Side-chain replacements in a minibinder against ArsN2

The target was the arsenic resistance N-acetyltransferase ArsN2 from Sporomusaceae: MHPASPDDLSDIKSLLTGNGLPTDGIAEHLSNFLTADKNGVVGIIGLELSERDALLRSLAVSGDWRKRGLGSTLITQALEMARQMGAITAYLLTNTAEQFVTRWGFTPIDRNEIPANLLKNSALAASCPTSSTCMQKNL

The starting design was an 88-residue helical minibinder: MSEKARRRRIREEMYRRIAEVVRKYAGDPERMEEAYRELLEVYREYRDYFGPEEFAQAVLYFAVQNGAYRNFRRVAARIARLRRLYRR

Structure prediction before any mutation:
Amino acid sequence: MHPASPDDLSDIKSLLTGNGLPTDGIAEHLSNFLTADKNGVVGIIGLELSERDALLRSLAVSGDWRKRGLGSTLITQALEMARQMGAITAYLLTNTAEQFVTRWGFTPIDRNEIPANLLKNSALAASCPTSSTCMQKNL
Amino acid sequence: MSEKARRRRIREEMYRRIAEVVRKYAGDPERMEEAYRELLEVYREYRDYFGPEEFAQAVLYFAVQNGAYRNFRRVAARIARLRRLYRR
């Protein structure tokens, strides 16, 4: 696991697109992402903080590497980073990972329960479909 | 070996060096100036490959791994601005 590198931008975009996730603004916010490498980028997760609240986004694992613990590793590292940076609550927007993330204590919430300043300052949340599930976990 | 693969190997080497320095000073908030100087030596060795912002993010990443984020926040910020400090 490493911070996202500019060298991997093309691979990152391919991984996100292959998982049906937006790629807009990735280059400008690369410092918000962690990647997993196995001869190329095979996993990614994004993290944004506002005050004591964190937003996790863009969790994607390459199909060849699913069910091998990479998703668990990405979430664990992102949550620990959020905690050390002062967050006490984590939020997640997901179309496909709801069942997976409940193992980490995430529970569904209404979108209006997400702090407005976290969403207002996040390019990540601007493209969230109405079908996305909003999740919350206390850290 | 492709250029991308070569850069990944160099980055992994730099990360091992960063992790070693961070681990050495993680418990010593009073020695952060020494930590900065050792990290600066590592940065200077790798600066032809990677920018100061990417280096600083790696410092913070390994600081989190050692429970030392708060100790290294300022050090990482100083490193991220090195291009401005050395411009003439």

The site joined the target's N-terminal stretch to a neighbouring strand and helix. Basic residues on binder helix 1 faced the target's acidic Asp7, Asp8 and Asp11, while helices 3 and 4 covered a largely nonpolar patch of target Met1, Pro3, Leu34, Met81 and Met85, bordered by Gln84. All structures and binding outcomes here were computed from models, not measured. Each mutant was built on and compared with the incumbent, the best design so far.

Y15S ranked far worse. Tyr15 of binder helix 1 had rested against target His2, and with serine the binder could not be placed reliably. Serine was probably too short to replace that ring contact.

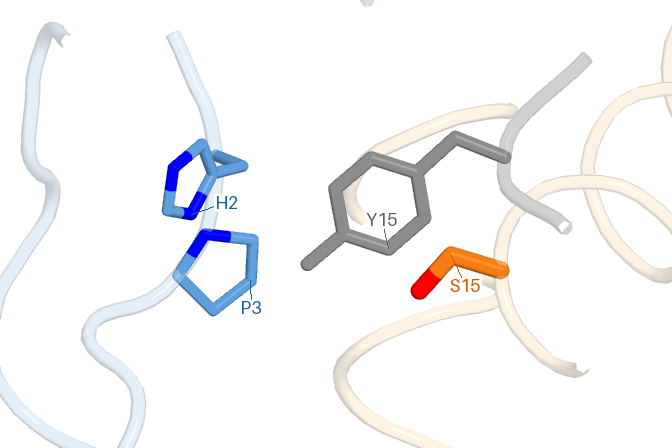
Y15S beside target His2 and Pro3, with the old side chain gray, the new one orange and target residues blue. Each close-up shows one of several predicted models, with close polar atoms joined by dashes; only those that persist from model to model count as bonds in the text.

E54M, in helix 3, was predicted to be neutral and was not kept. Methionine lay against target Ser5, where glutamate had made a hydrogen bond, and binder Arg11 traded its salt bridge with target Asp7 for one with Asp37. The gains and losses may have cancelled.

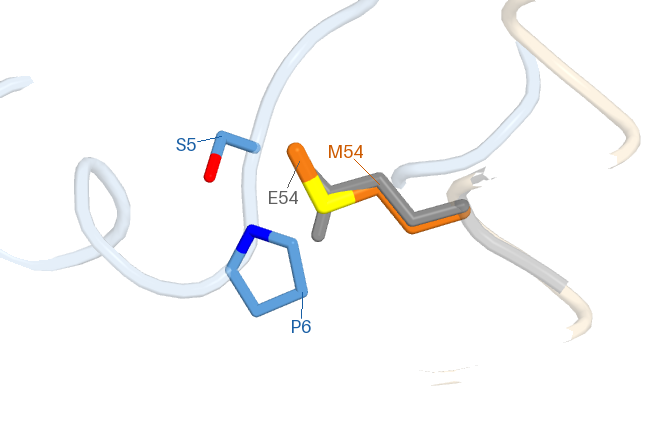
E54M beside target Ser5 and Pro6.

G67N improved predicted binding and became the incumbent. Glycine, in the loop before helix 4, had only grazed target Gln84, whereas asparagine hydrogen-bonded to it. Amides can both donate and accept hydrogen bonds, and this pairing plausibly secured the edge of the interface.

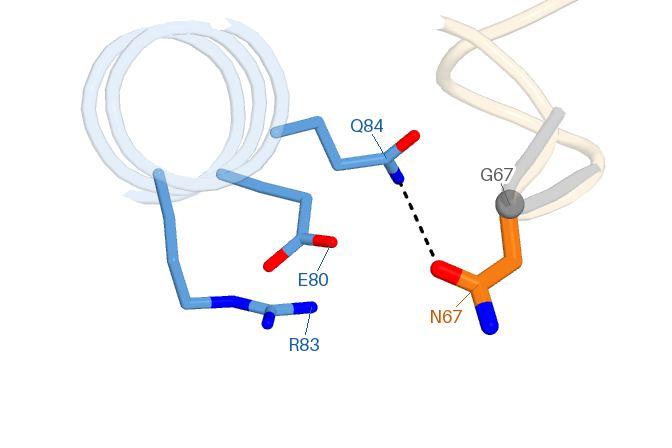
G67N with target Glu80, Arg83 and Gln84.

K4N was predicted to be strongly deleterious. Lys4 in helix 1 had formed a salt bridge with target Asp11, but the shorter, neutral asparagine merely brushed Asp7. A hydrogen bond from binder Gln65 to target Gln77 also disappeared. The acidic patch seemed to need a positive charge with some reach.

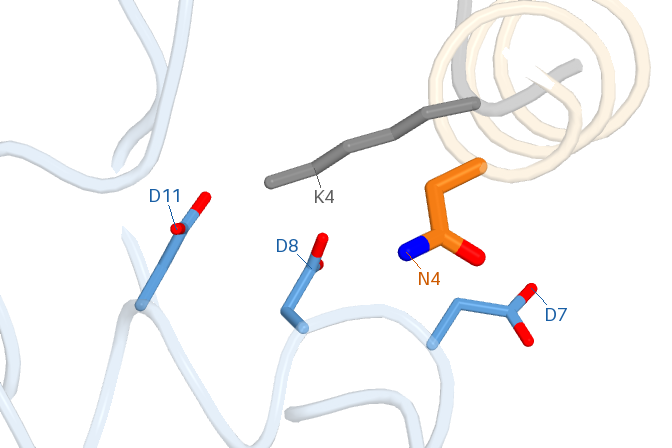
K4N with target Asp7, Asp8 and Asp11.

Y69K was expected to be a much weaker binder. Tyr69 in helix 4 had covered target Gln84 and Met85 while its backbone hydrogen-bonded to Gln84, and the mutant had no convincing binding mode. Lysine could in principle keep a backbone bond, so the likelier problem was exchanging a broad ring for a charge beside methionine.

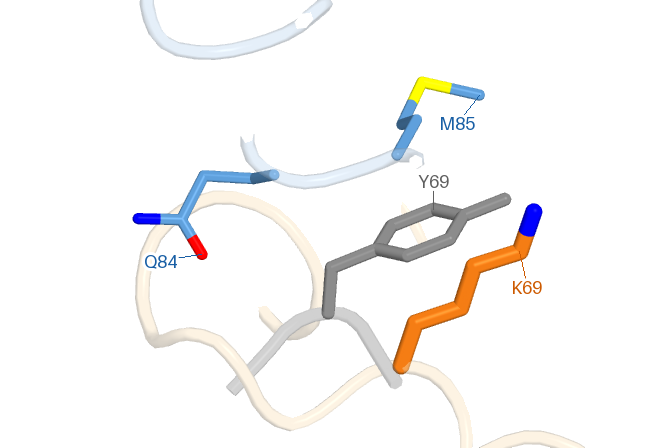
Y69K against target Gln84 and Met85.

Y61F, in helix 3, was predicted to be beneficial and was carried forward. Removing the hydroxyl cost a hydrogen bond to the backbone of target Met1, and packing against Met81 went too, but the ring stayed on Met1, Pro3 and Leu34 and gained His2. This nonpolar patch may have preferred a ring with no hydroxyl to desolvate. Binder Gln65 again lost its bond to target Gln77, suggesting that this bond was dispensable.

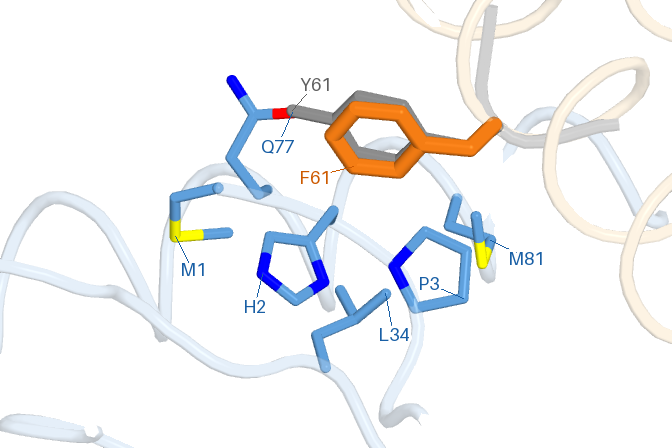
Y61F among target Met1, His2, Pro3, Leu34 and Met81.

Together, E12R, Y43L, D48E and Q65E sharply reduced predicted binding, and no dependable complex emerged. Of these binder residues only Gln65 had reached the target, lightly touching Gln77, so the contacts did not explain the drop.

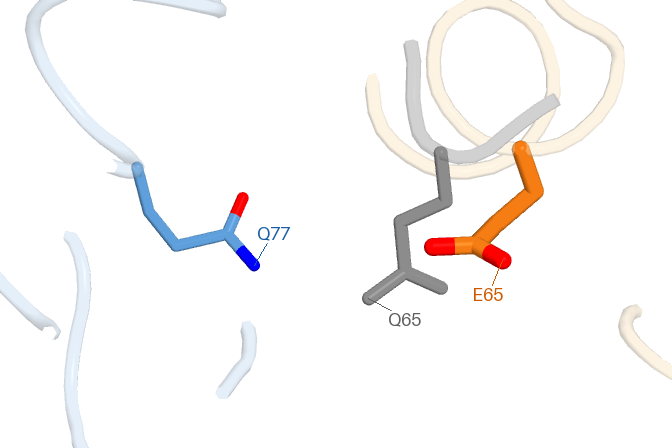
Q65E beside target Gln77.

The mutant carrying R7N, Y15R, F61Y and R70F ranked far worse and could not be positioned with confidence. It removed binder Arg7, which had paired with target Asp7, and the Tyr15 ring that had met target His2. Either loss could have mattered, as could the restored hydroxyl at 61 or the change at 70, on the fringe of target Gln84.

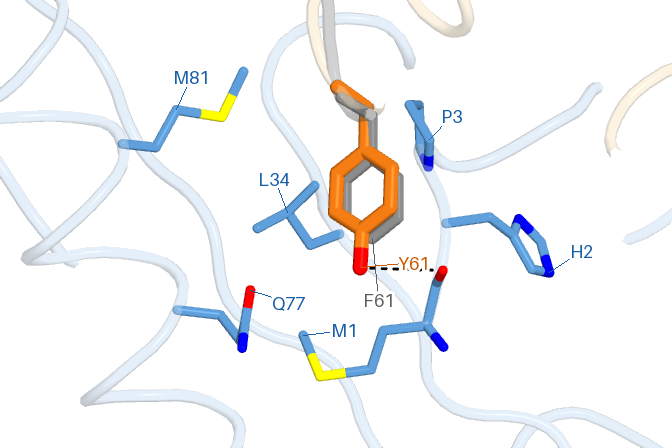
F61Y with target Met1, His2, Pro3 and Leu34.

Combining K4H, F50P, F61Y and Q65Y was predicted to be highly damaging, and the binding geometry became uncertain. Histidine, usually uncharged, would poorly replace the lysine that bridged to target Asp11, echoing K4N. Binder Phe50 and Gln65 had made only glancing contacts, though proline might have distorted the loop at 50. No replacement could be blamed alone.

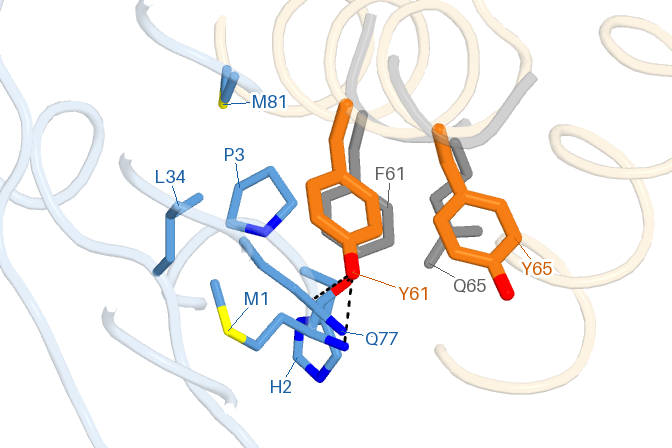
F61Y and Q65Y with target Met1, Pro3, Leu34, Gln77 and Met81.

L85K left predicted binding unchanged, and the incumbent stayed. Neither leucine nor lysine at this helix 4 position made lasting contact with the target.

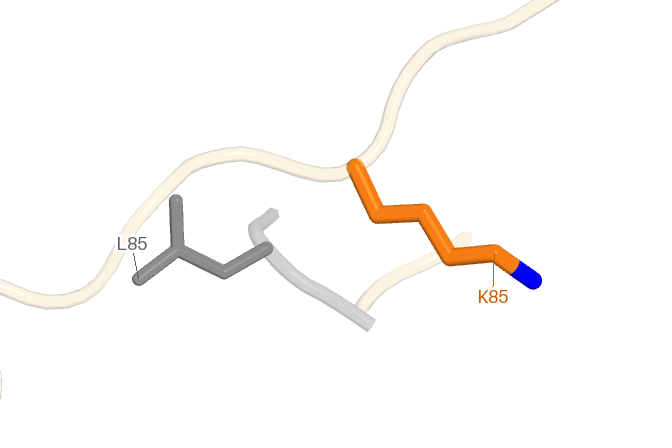
L85K, with the old binder laid onto the new pose and no target residue close enough to draw.

With E54R, N67V, A68I and Y69F, the design was expected to be a far weaker binder, and its placement was unresolved. Binder residues 67 to 69 had all bordered target Gln84, and valine lacks the amide that asparagine had offered there. Arginine also reversed the charge of a partner of target Ser5. These effects could not be separated.

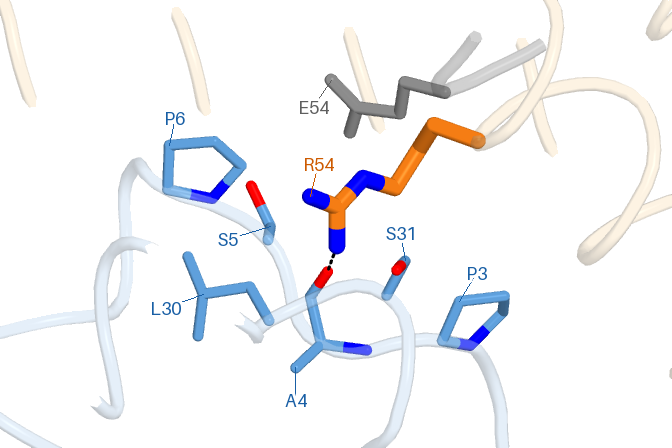
E54R near target Pro3, Ser5, Pro6 and Ser31.

D48G was predicted to be tolerated but was not adopted. This helix 2 position stayed clear of the target, and glycine's flexibility carried no evident cost.

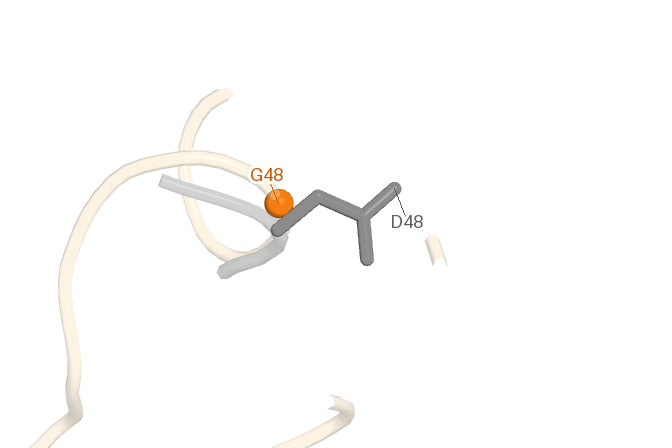
D48G, with no target residue near enough to show.

P52A, Q57R, A58G and R84Y together ranked better, and all four entered the incumbent. In helix 3, Arg57 lay against target Pro3 and Ser31 as glutamine had, and Gly58 skimmed Pro3 as alanine had. Binder positions 52 and 84 remained out of steady contact. The new interaction lay elsewhere, a hydrogen bond from the backbone of binder Ala68 to target Gln84. That suggested a subtle reseating, which no single replacement could be credited with.

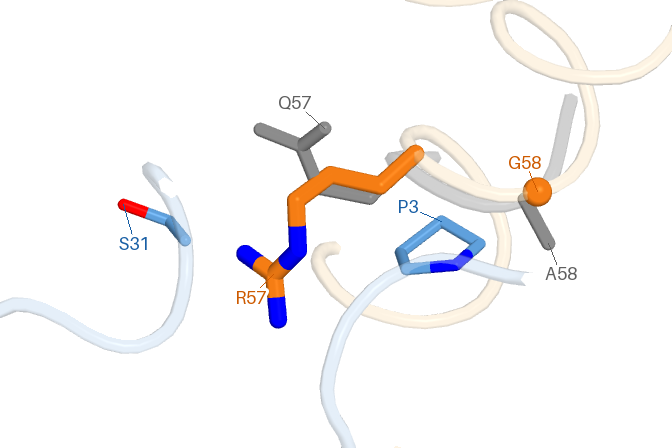
Q57R and A58G beside target Pro3 and Ser31.

R87G was predicted to be neutral and was set aside. Neither residue engaged the target from the binder's tail. The bond from binder Ala68 to target Gln84 vanished without apparent penalty, so it probably did not fully explain the preceding gain.

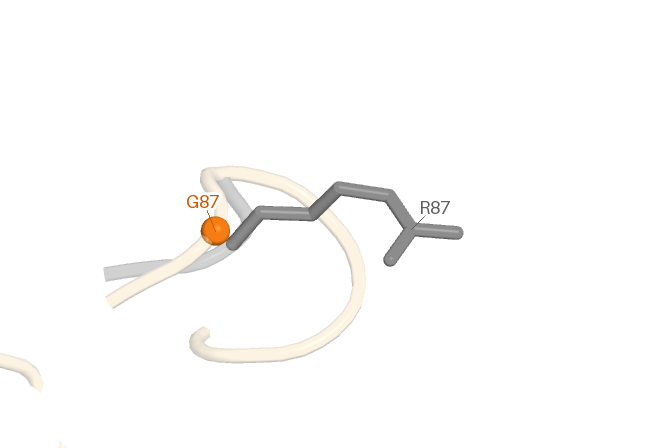
R87G, with no target residue within drawing range.

Predicted binding was greatly reduced by Y15K, R57L, F61Y and Y69M, which yielded no trustworthy complex. Every one altered a packing residue. Losing the rings over target His2 and Met85 fitted the earlier single mutants at binder positions 15 and 69, although neither was isolated here.

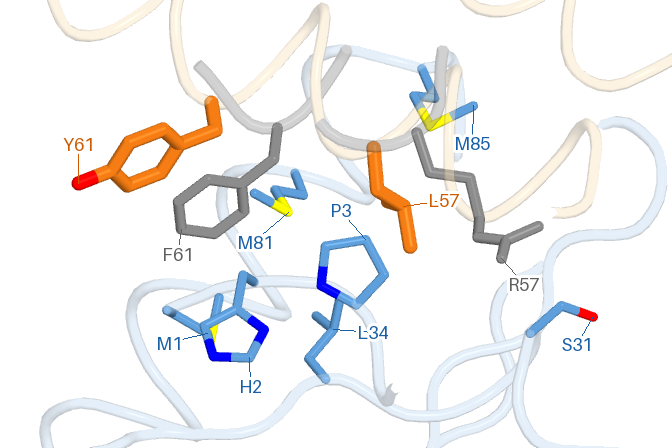
F61Y and R57L with target Met1, Pro3, Ser31 and Leu34.

The set R8K, Y15E, E54R and N67F was predicted to be severely deleterious and left the binder without a settled position. Binder Arg8 had by then only grazed target Asp37 and Gly40. The other replacements were likelier culprits, since they changed the partners of target His2, Ser5 and Gln84, with Glu15 also bringing negative charge toward an acidic surface.

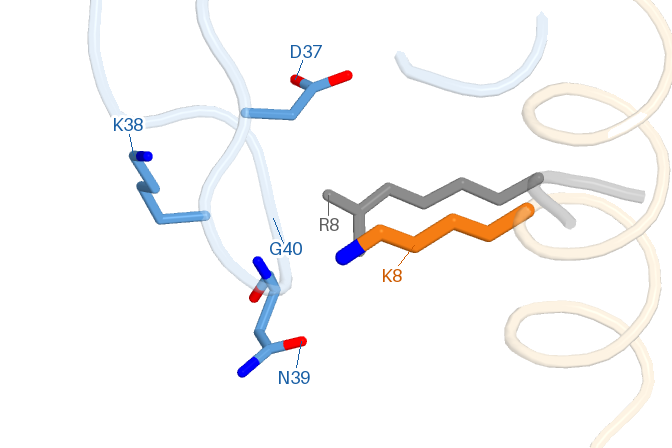
R8K near target Asp37 to Gly40, with the mutant laid onto the earlier design's pose.

G58T ranked about level with the incumbent and was not retained. Threonine, like glycine, scarcely met target Pro3. Binder Arg11 switched from target Asp7 to Asp37 and binder Arg7 lost its packing against Asp7, while binder Tyr15 gained a hydrogen bond to target His2 and binder Glu54 settled against target Ser5. These shifts apparently balanced out.

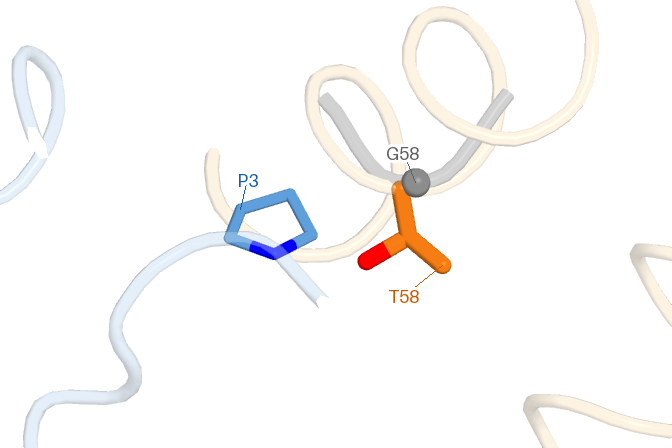
G58T beside target Pro3.

A5E, E53R, F61Y and Y84R gave a mutant expected to be a weaker binder. Binder positions 5, 53 and 84 had no persistent target contact before or after. Tyr61 regained its bond to the target Met1 backbone and its contact with Met81, and binder Gln65 again bonded to target Gln77. Extra hydrogen bonds thus did not ensure a better design. The result agreed with a preference for Phe61, though the other replacements may have contributed.

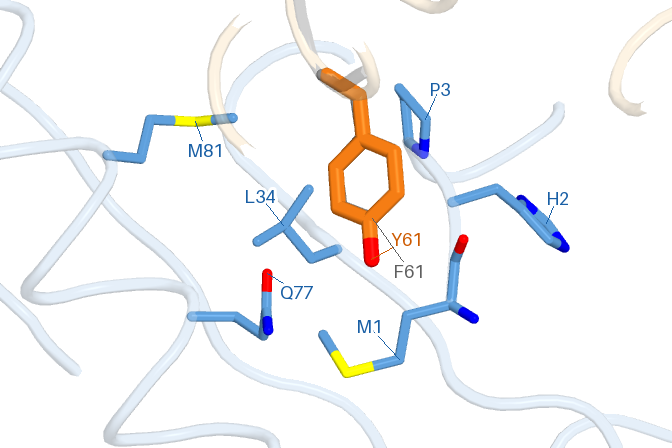
F61Y among target Met1, His2, Pro3, Leu34, Gln77 and Met81.

R11N, V64H, Y69N and R70Y ranked far worse, with no credible bound arrangement. Binder Arg11 had linked target Ser5, Asp7 and Asp8, while binder Val64 had nestled against target Glu80, Met81 and Gln84. With the Tyr69 ring gone too, both the charged and the nonpolar parts of the interface were probably undermined.

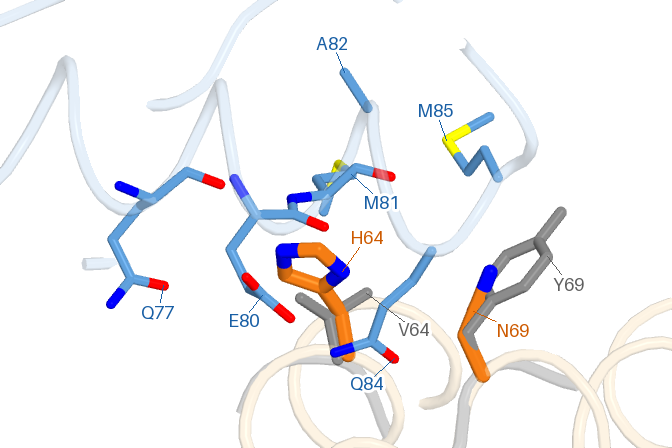
V64H and Y69N near target Glu80, Met81, Gln84 and Met85, with the mutant laid onto the earlier design's pose.

The best design overall carried P52A, Q57R, A58G, Y61F, G67N and R84Y, ranked far better than the start and had a confidently predicted interface: MSEKARRRRIREEMYRRIAEVVRKYAGDPERMEEAYRELLEVYREYRDYFGAEEFARGVLFFAVQNNAYRNFRRVAARIARLRYLYRR

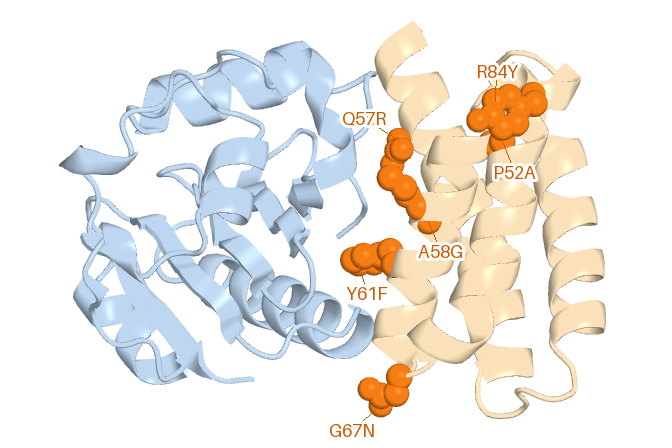
The final complex, with the target pale blue, the binder pale orange and side chains that differ from the start as orange spheres.

Against this target, the predictions favored long, positive side chains at binder positions 4, 7 and 11, facing target Asp7, Asp8 and Asp11, although only Lys4 was tested alone. They favored aromatic rings at the packing positions: Tyr15 on target His2, Tyr69 on target Gln84 and Met85, and Phe61, rather than tyrosine, over target Met1, Pro3 and Leu34. Target Gln84 suited a hydrogen-bonding amide at binder position 67. Binder Val64 and Arg57 completed the packing, though their separate contributions remained unknown, and positions 48, 54, 58, 85 and 87 tolerated the single replacements tried. The changes to avoid, by these predictions, were neutralizing Lys4, exchanging the interface rings for small or charged residues, and replacing several contact residues at once.